The target is a SUEL-type lectin domain-containing protein from flowering plants (Mesangiospermae), and the sequence here may be just one domain of it. Its binding site is an exposed strand edge, flanked by a mix of hydrophobic and polar side chains.

Target sequence: MMTWYKTTFKAPLRTNPVVVDLQGLGKGMAWVNGKSIGRYWPSYRAEEEEACDYRGSYNNNKCVTNCGKPTQRWYHVPRSFMDKDVNTLVLFEEFGGNPSGVNFQTVSVGSACANTNENHVLELSCHSKPISAIKFASYGDPKGTCGAFQKGTCEGANDALSILQNACVGKETCTIDVSEKTFGSSNCGKITKRLAVEIAC

Starting minibinder, 81 residues: GVEIAERFNLETPKGPRTVDVNANFEDENGDNKLVEITASVRDEATDRIVLERTYTGEELRKLTIRQALRLMERIAIEVRQ

In silico complex, binder last:
């Protein structure tokens, strides 16, 4: 049953990415404030393992598990399509459906971390938020994993925490040359040195 | 290897969720090649994992770190339940 739906919604606060969840709908077209966000097909279910990835940005090899589950339900709504307060969502539904479950969601990054070998460039990002603090930084022989890093037996001569604070805090993304040039020489012997870092967003 | 991980907070009608996204790289002659991204969704009220997904494939190896970071954010948006 071909049907037009129209509703209003409040723009989610902040600049976080926004998606609309089109649960309950079949197949059709969607617009926000007269701008198309594309065709939707949230009822589509991939058969077997071969057709797992249904996101708009395409990478052929993204999914090798969880096939057969609905994967085209959430659609990105660019912030540039939205007015700051009241917005209009229009749907042209080709199969009929129930729009009562349609909702808008956001995502925010809270923290990020990396453990990177020397002689590589590291990039860290809080995406649409500035990096608020460096929670951990060690160049040398750090131990542990994200959330539980500890300093090892050696470190570079330069203060890694201060270096990362100056390069990253206040920025949405920072780029670090993980090397002795940046962090100073160390007495770690023959081991490959690493940078372990954790940031707060 | 080389690891970059991000923790995302989701505000959903069903309550708060956390998504942990890990990107794992292999070192190939001084170049870090992205080989795997994993995502796990945790329901904060129950502290249980409600969804896990793993992404692999040759096309990942072509991504720059910046492209990988953007893919991690897109995955966090898309794996909510």

The binder's first strand forms backbone hydrogen bonds with the target between S108 and N115, while its second helix lies against target residues including V107, E123 and H127. All structures are computed, and each change in binding reflects how a structure prediction model rates the interface, with nothing measured. Each mutant is built from and compared with the parent sequence, the highest-ranked design up to that point.

What happens with E to H at position 3, F to I at position 8 and R to H at position 66?

Prediction: The modelled interface deteriorates sharply, and the binder can no longer be placed reliably. In the parent sequence, E3 pairs with the backbone of target N115, F8 rests against target V107, V109 and H127, and R66 forms a salt bridge with target E123. Losing the aromatic ring or the charge pair could be responsible, but the effects cannot be separated.

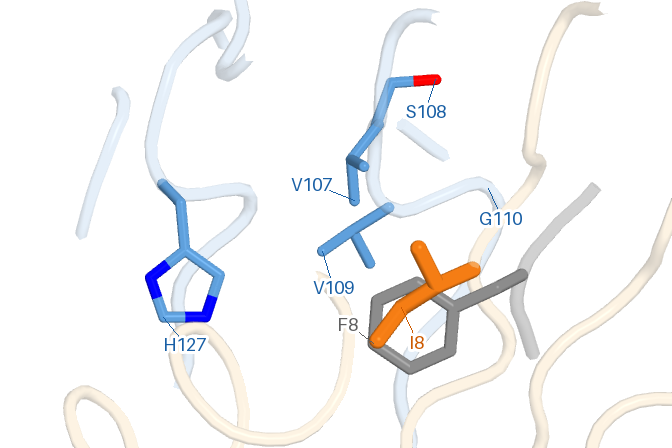
F to I at position 8, with the old side chain gray, the new one orange and target residues, including V107, V109 and H127, blue. In every panel, a dashed line is a polar contact in that particular model; the description keeps to bonds found in a majority of the models.

How does the binder fare with E to A at position 58 and R to G at position 74, one in each helix?

Prediction: Computed binding goes down. Neither position holds a consistent target contact before or after, but binder I65 loses its contact with target E123. Glycine tends to destabilize helices, so it may loosen the one carrying I65.

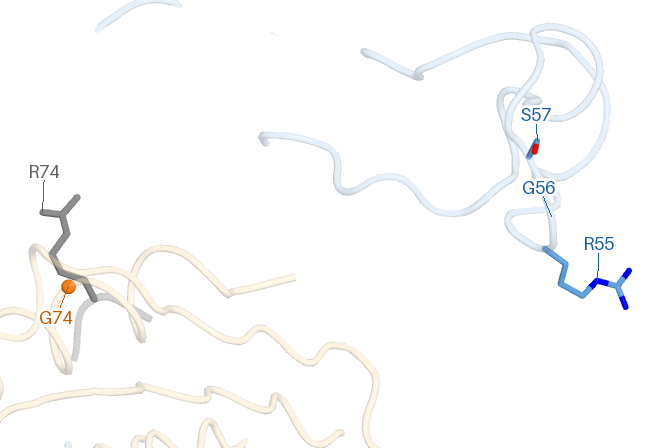
R to G at position 74, with target R55, G56 and S57.

What follows from T to F at position 54 and R to Y at position 66?

Prediction: Computed binding goes down steeply. Position 54, in the fourth strand, stays out of the interface. Binder Y66 still lies against target E123 but cannot form arginine's salt bridge, making the lost charge the likelier cause.

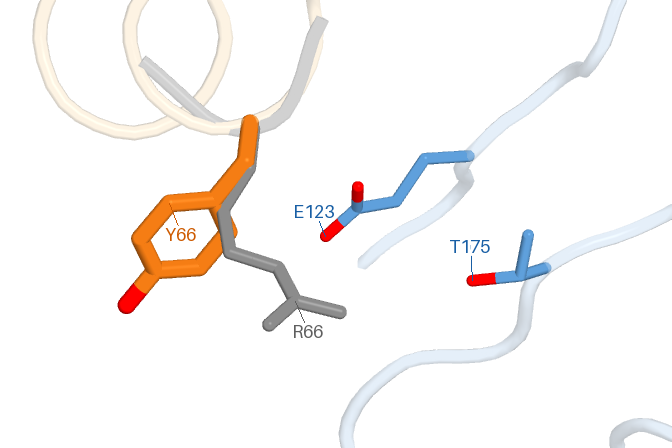
R to Y at position 66, with target E123 and T175.

What does L to A at position 10, in the first strand, do on its own?

Prediction: The modelled interface improves, and this mutant becomes the parent sequence. Alanine touches target V107 just as leucine does, but the binder shifts on the target. A smaller side chain may let the strand settle more comfortably.

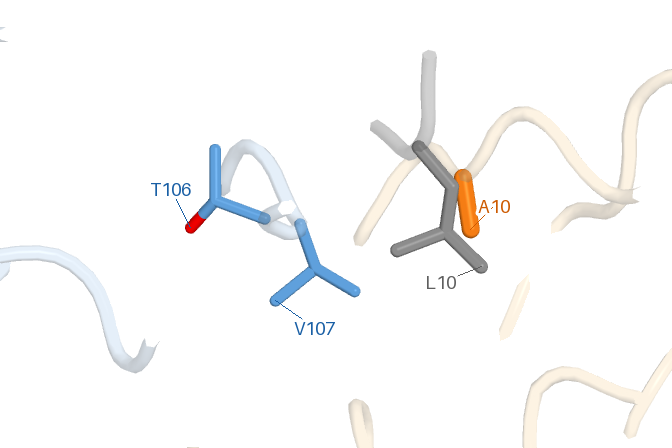
L to A at position 10, with target T106 and V107.

What about P to W at position 13, G to Q at position 30 and R to A at position 66?

Prediction: There is a large drop in computed binding, with no dependable placement of the binder. Of the two loop residues replaced, P13 has no regular partner and G30 only grazes target H120. Alanine cannot supply the salt bridge to target E123, though replacing proline and glycine could also disturb the loops.

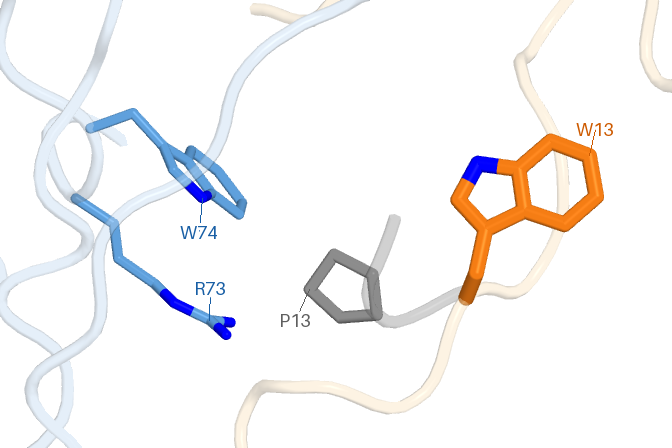
P to W at position 13, overlaid on the parent's pose, with target R73 and W74.

How does the first strand respond to V to M at position 2 and E to F at position 3?

Prediction: Computed binding goes up, and both mutations are carried forward. The longer M2 keeps its contact with target T116 and also reaches L122. Binder F3 retains the backbone bond to target N115 and lays its ring against C146. Elsewhere, binder I4 and P13 gain contacts while A5 and E6 lose some. Broader hydrophobic contact plausibly helps, though neither mutation can be credited alone.

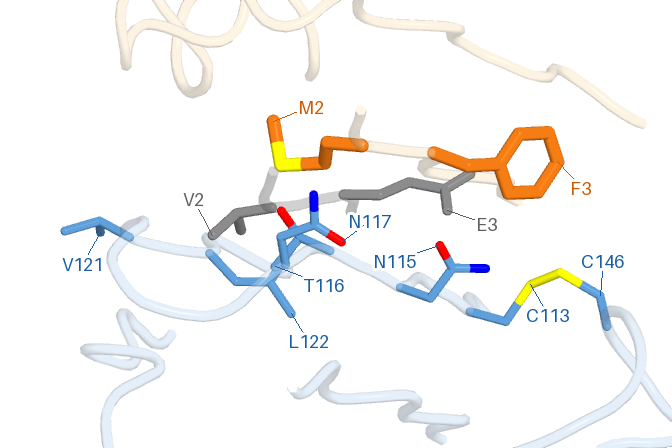
V to M at position 2 and E to F at position 3, with target N115, T116, L122 and C146.

What comes of F to K at position 3, R to N at position 70 and Q to K at position 81?

Prediction: The modelled interface deteriorates badly. The binder moves, with position 3 losing target N115 and C146, and position 81 losing target R73 and W74. Binder N70 now hydrogen bonds to target H76, but M2 and I4 leave target L122, and F8 leaves target V107. The new bond apparently cannot make up for a dislodged first strand.

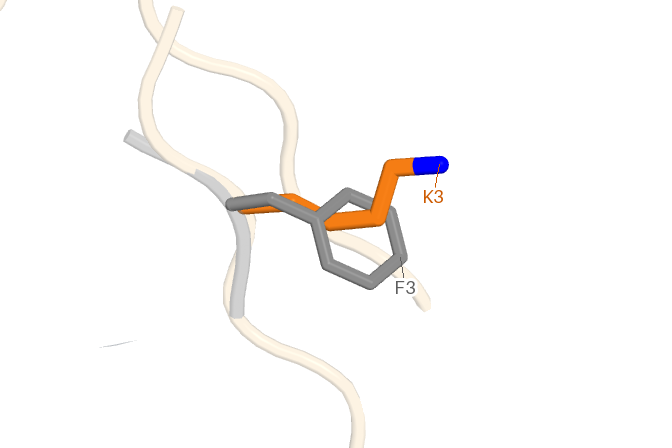
F to K at position 3, with the parent overlaid on the new pose and no target residue near enough to draw.

What is the effect of E to Q at position 73, in the second helix?

Prediction: Computed binding is essentially unchanged, so the parent sequence stays. The similarly shaped glutamine still rests on target H127, suggesting that this contact needs no negative charge. Binder Q81 loses its packing against target W74 at little apparent cost.

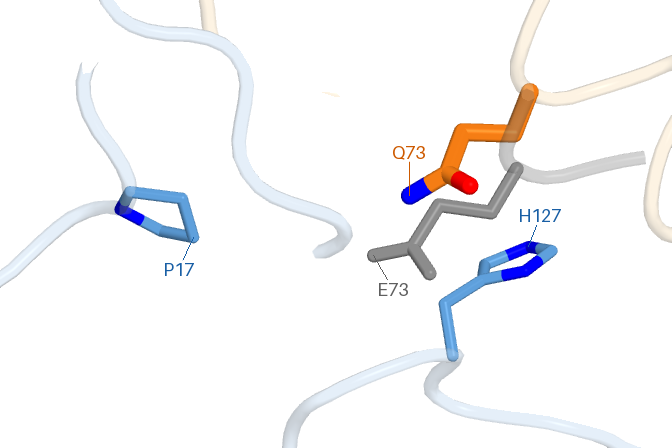
E to Q at position 73, with target P17 and H127.

Where do G to K at position 1, F to Y at position 3 and R to H at position 53 lead?

Prediction: The modelled interface holds level, and the mutations are not kept. Position 1 still only brushes the target, and position 53 stays uninvolved. Binder Y3 preserves phenylalanine's contacts and adds packing against target N115, perhaps offsetting hydrophobic contacts lost by binder M2, I4 and I77.

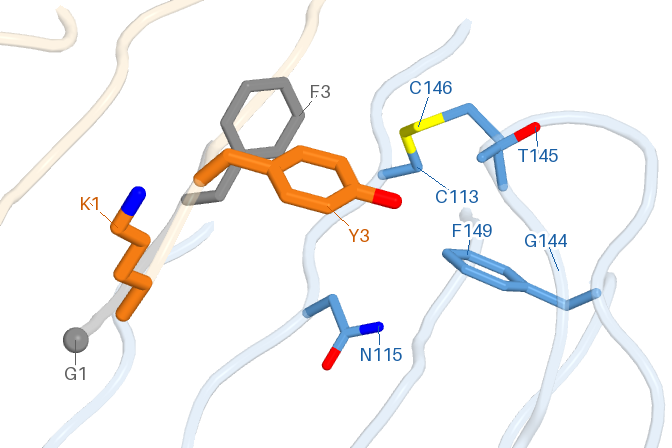
F to Y at position 3 and G to K at position 1, with target N115, C146 and F149.

What if E to T at position 11 is paired with R to Q at position 66?

Prediction: Computed binding goes down. Binder T11 keeps the backbone pairing with target T106 and adds a hydrogen bond to it, while Q66 meets target E123 with a hydrogen bond in place of the salt bridge. Binder F3 gains contacts, but M2 and I4 lose target L122. A neutral partner seems a poor substitute for arginine, although that mutation is not isolated.

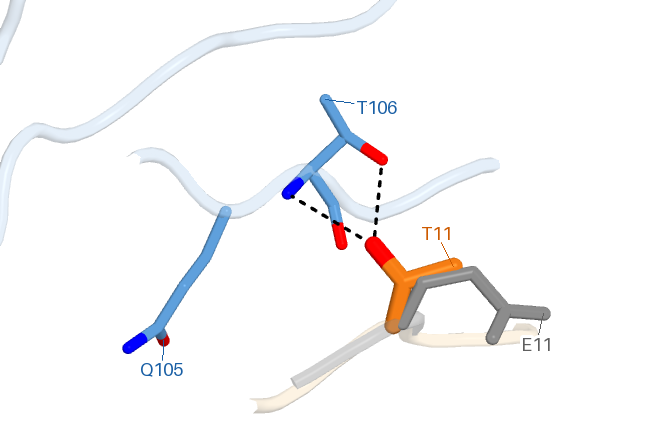
E to T at position 11, with target Q105 and T106.

How do F to E at position 3, D to E at position 27 and R to S at position 80 act together?

Prediction: The modelled interface improves, and all three enter the parent sequence. Binder E3 gives up target C146 but adds a hydrogen bond to N115 alongside the backbone pairing. In the second strand, the longer E27 hydrogen bonds to target H120, which aspartate scarcely reaches. Binder S80 surrenders arginine's contacts with target V19, W74 and Q105. The binder also shifts, bringing G1 to target R194 and A5 to target C146, so the gain may come from the new polar bonds, the repositioning or both.

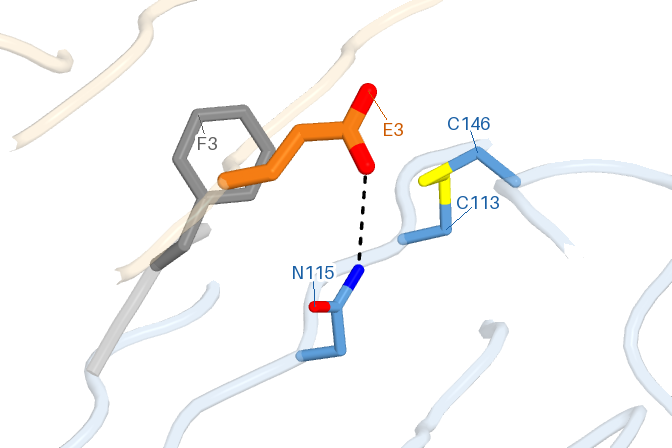
F to E at position 3, with target C113, N115 and C146.

What results from Y to F at position 55, in the fourth strand?

Prediction: Computed binding hardly moves, and tyrosine stays. Neither ring engages the target consistently, so the hydroxyl appears to matter little. Binder E6 picks up a contact with target A112 without evident benefit.

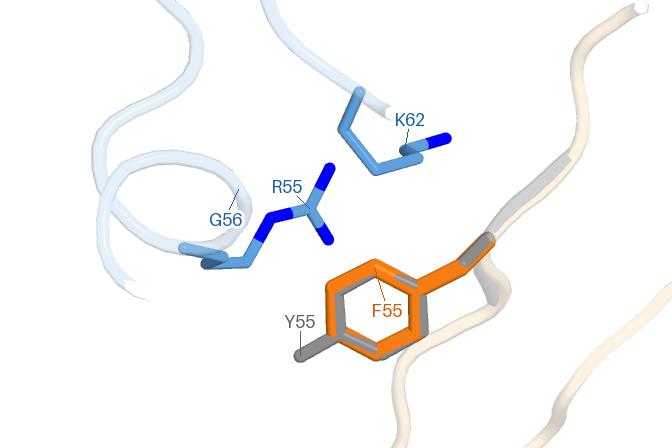
Y to F at position 55, with the parent overlaid on the new pose and target R55, G56 and K62 shown.

How does a mutant with N to D at position 9, E to L at position 73 and Q to N at position 81 compare?

Prediction: Its modelled interface is on a par with that of the parent sequence, which is retained. Binder D9 keeps the bond to target S108, as suits an interaction between backbones. Binder L73 sits against target P17 and H127, and N81 against target W74, while F8 loses target H127. These changes may balance out.

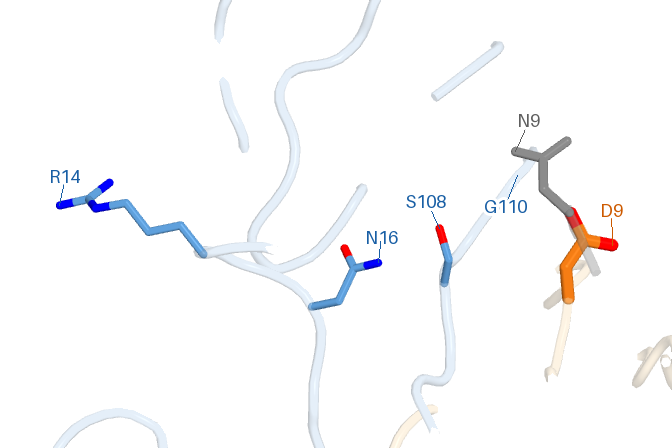
N to D at position 9, with target R14, N16, S108 and G110.

What does shortening a side chain do in the case of E to D at position 11?

Prediction: Computed binding stays about the same, and glutamate remains. In the parent sequence, E11 hydrogen bonds to the backbone of target L13, R14 and T15 and forms a salt bridge with target R79. Aspartate loses this network and bonds only to target T106. The contacts do not explain why the loss costs so little.

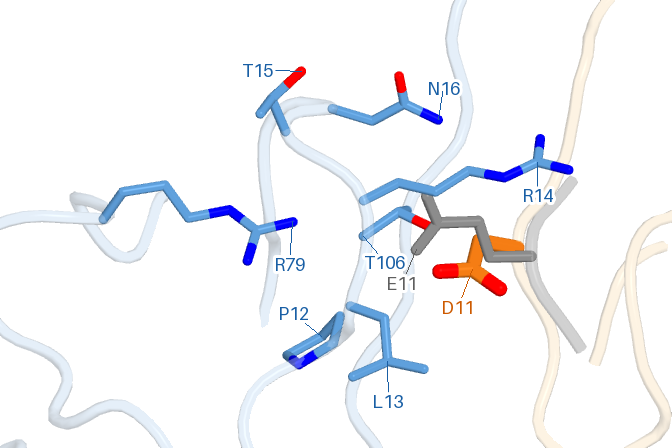
E to D at position 11, with target L13, R14, T15, R79 and T106.

What happens when F to L at position 8 joins E to D at position 27 and R to N at position 70?

Prediction: The modelled interface deteriorates severely, leaving the binder's placement uncertain. In the parent sequence, F8 covers target V107, S108, V109 and H127, E27 bonds to target H120, and R70 only skims target H127. Leucine may be unable to replace the broad ring, though the other mutations could contribute.

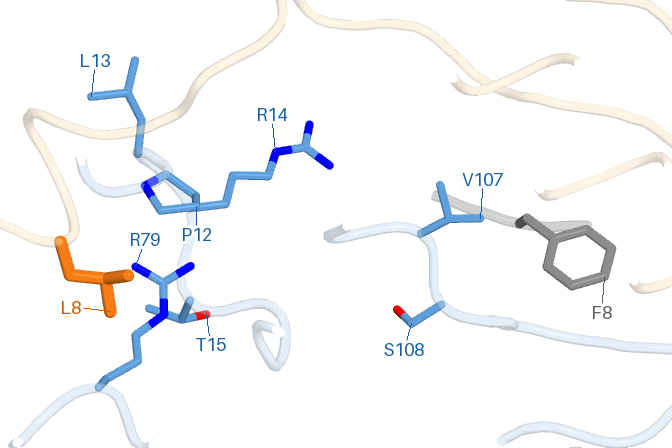
F to L at position 8, overlaid on the parent's pose, with target R14, R79, V107 and S108.

And what of F to S at position 8 with R to Y at position 70?

Prediction: Computed binding goes down by a wide margin, and no trustworthy arrangement emerges. Small, polar serine seems ill suited to the target valines that binder F8 covers. Binder R70 has little direct contact to lose, but a role for it cannot be excluded.

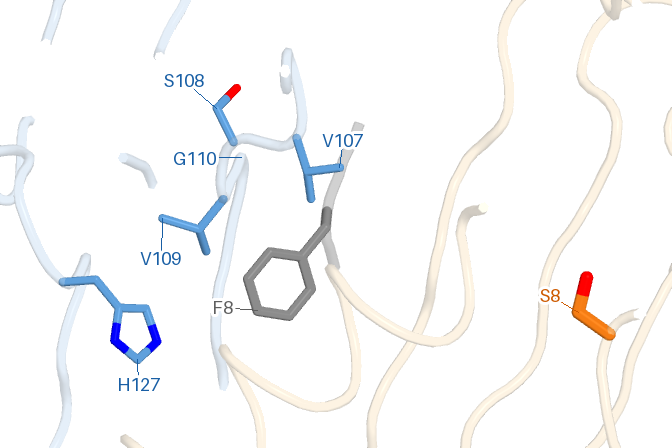
F to S at position 8, overlaid on the parent's pose, with target V107, V109 and H127.

What changes with T to N at position 56, in a loop, and L to Y at position 60, in the first helix?

Prediction: The modelled interface rates much as before, and neither mutation is kept. Binder N56 gains a backbone bond with target G56, while position 60 stays out of the interface. Around target H120, binder G30 gains a hydrogen bond as N32 loses one and E27 loses its packing, possibly an even trade.

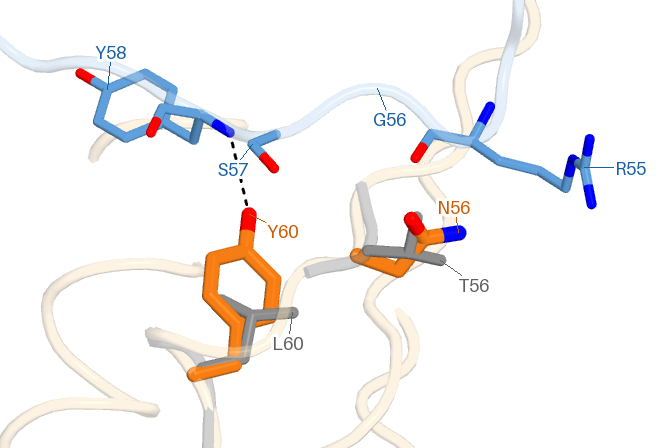
T to N at position 56 and L to Y at position 60, with the parent overlaid on the new pose and target R55, G56, S57 and Y58 shown.

What is the result of N to E at position 32, in the third strand, and L to D at position 69, in the second helix?

Prediction: Computed binding goes down. Binder E32 touches target H120 but lacks asparagine's hydrogen bonds to it and to target T116. Binder D69 loses leucine's contact with target E123, perhaps because the two acids repel. The binder also shifts, separating E27 from target H120 and I4 from target A114.

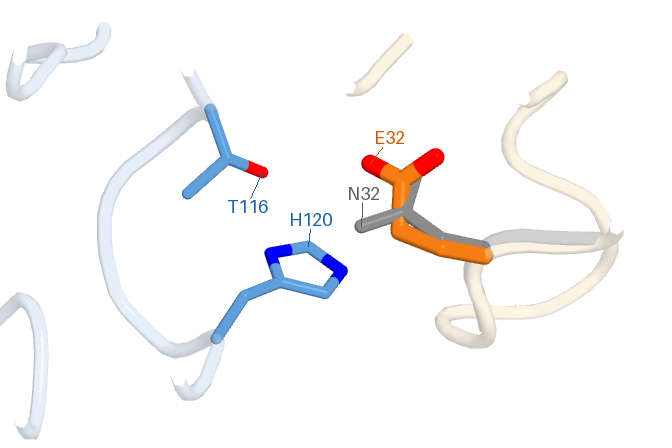
N to E at position 32, with the parent overlaid on the new pose and target T116 and H120 shown.

The best design overall carries V to M at position 2, L to A at position 10, D to E at position 27 and R to S at position 80, with position 3 back at its original glutamate. Its interface is predicted with confidence and ranks far above that of the start.

Final sequence: GMEIAERFNAETPKGPRTVDVNANFEEENGDNKLVEITASVRDEATDRIVLERTYTGEELRKLTIRQALRLMERIAIEVSQ

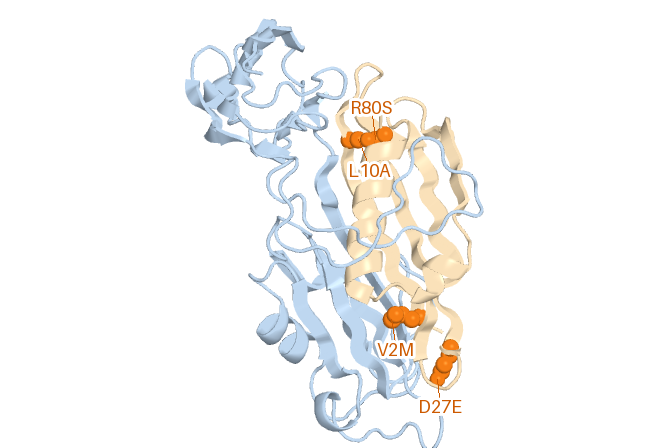
The final complex, with the target pale blue, the binder pale orange and side chains that differ from the start as orange spheres.

The predictions favor a binder whose first strand pairs with the target's strand edge through the backbone at positions 3, 5, 7 and 9. Along that strand, they favor methionine at position 2 against target T116 and L122, phenylalanine at position 8 over target V107, V109 and H127, and a small alanine at position 10. Beyond it, they favor hydrogen-bonding side chains, E27 and N32, toward target H120, and a positive R66 with hydrophobic I65 and L69 around target E123. Of these side-chain preferences, only A10 rests on an isolated mutation, and the rest are inferred from combinations.

There is latitude at binder position 3 for glutamate, phenylalanine or tyrosine, at position 11 for either acid, and at position 73 for glutamine or leucine. The predictions argue against giving up F8 or R66, and suggest caution about replacing R70, putting glycine in the second helix or pointing an acid at target E123.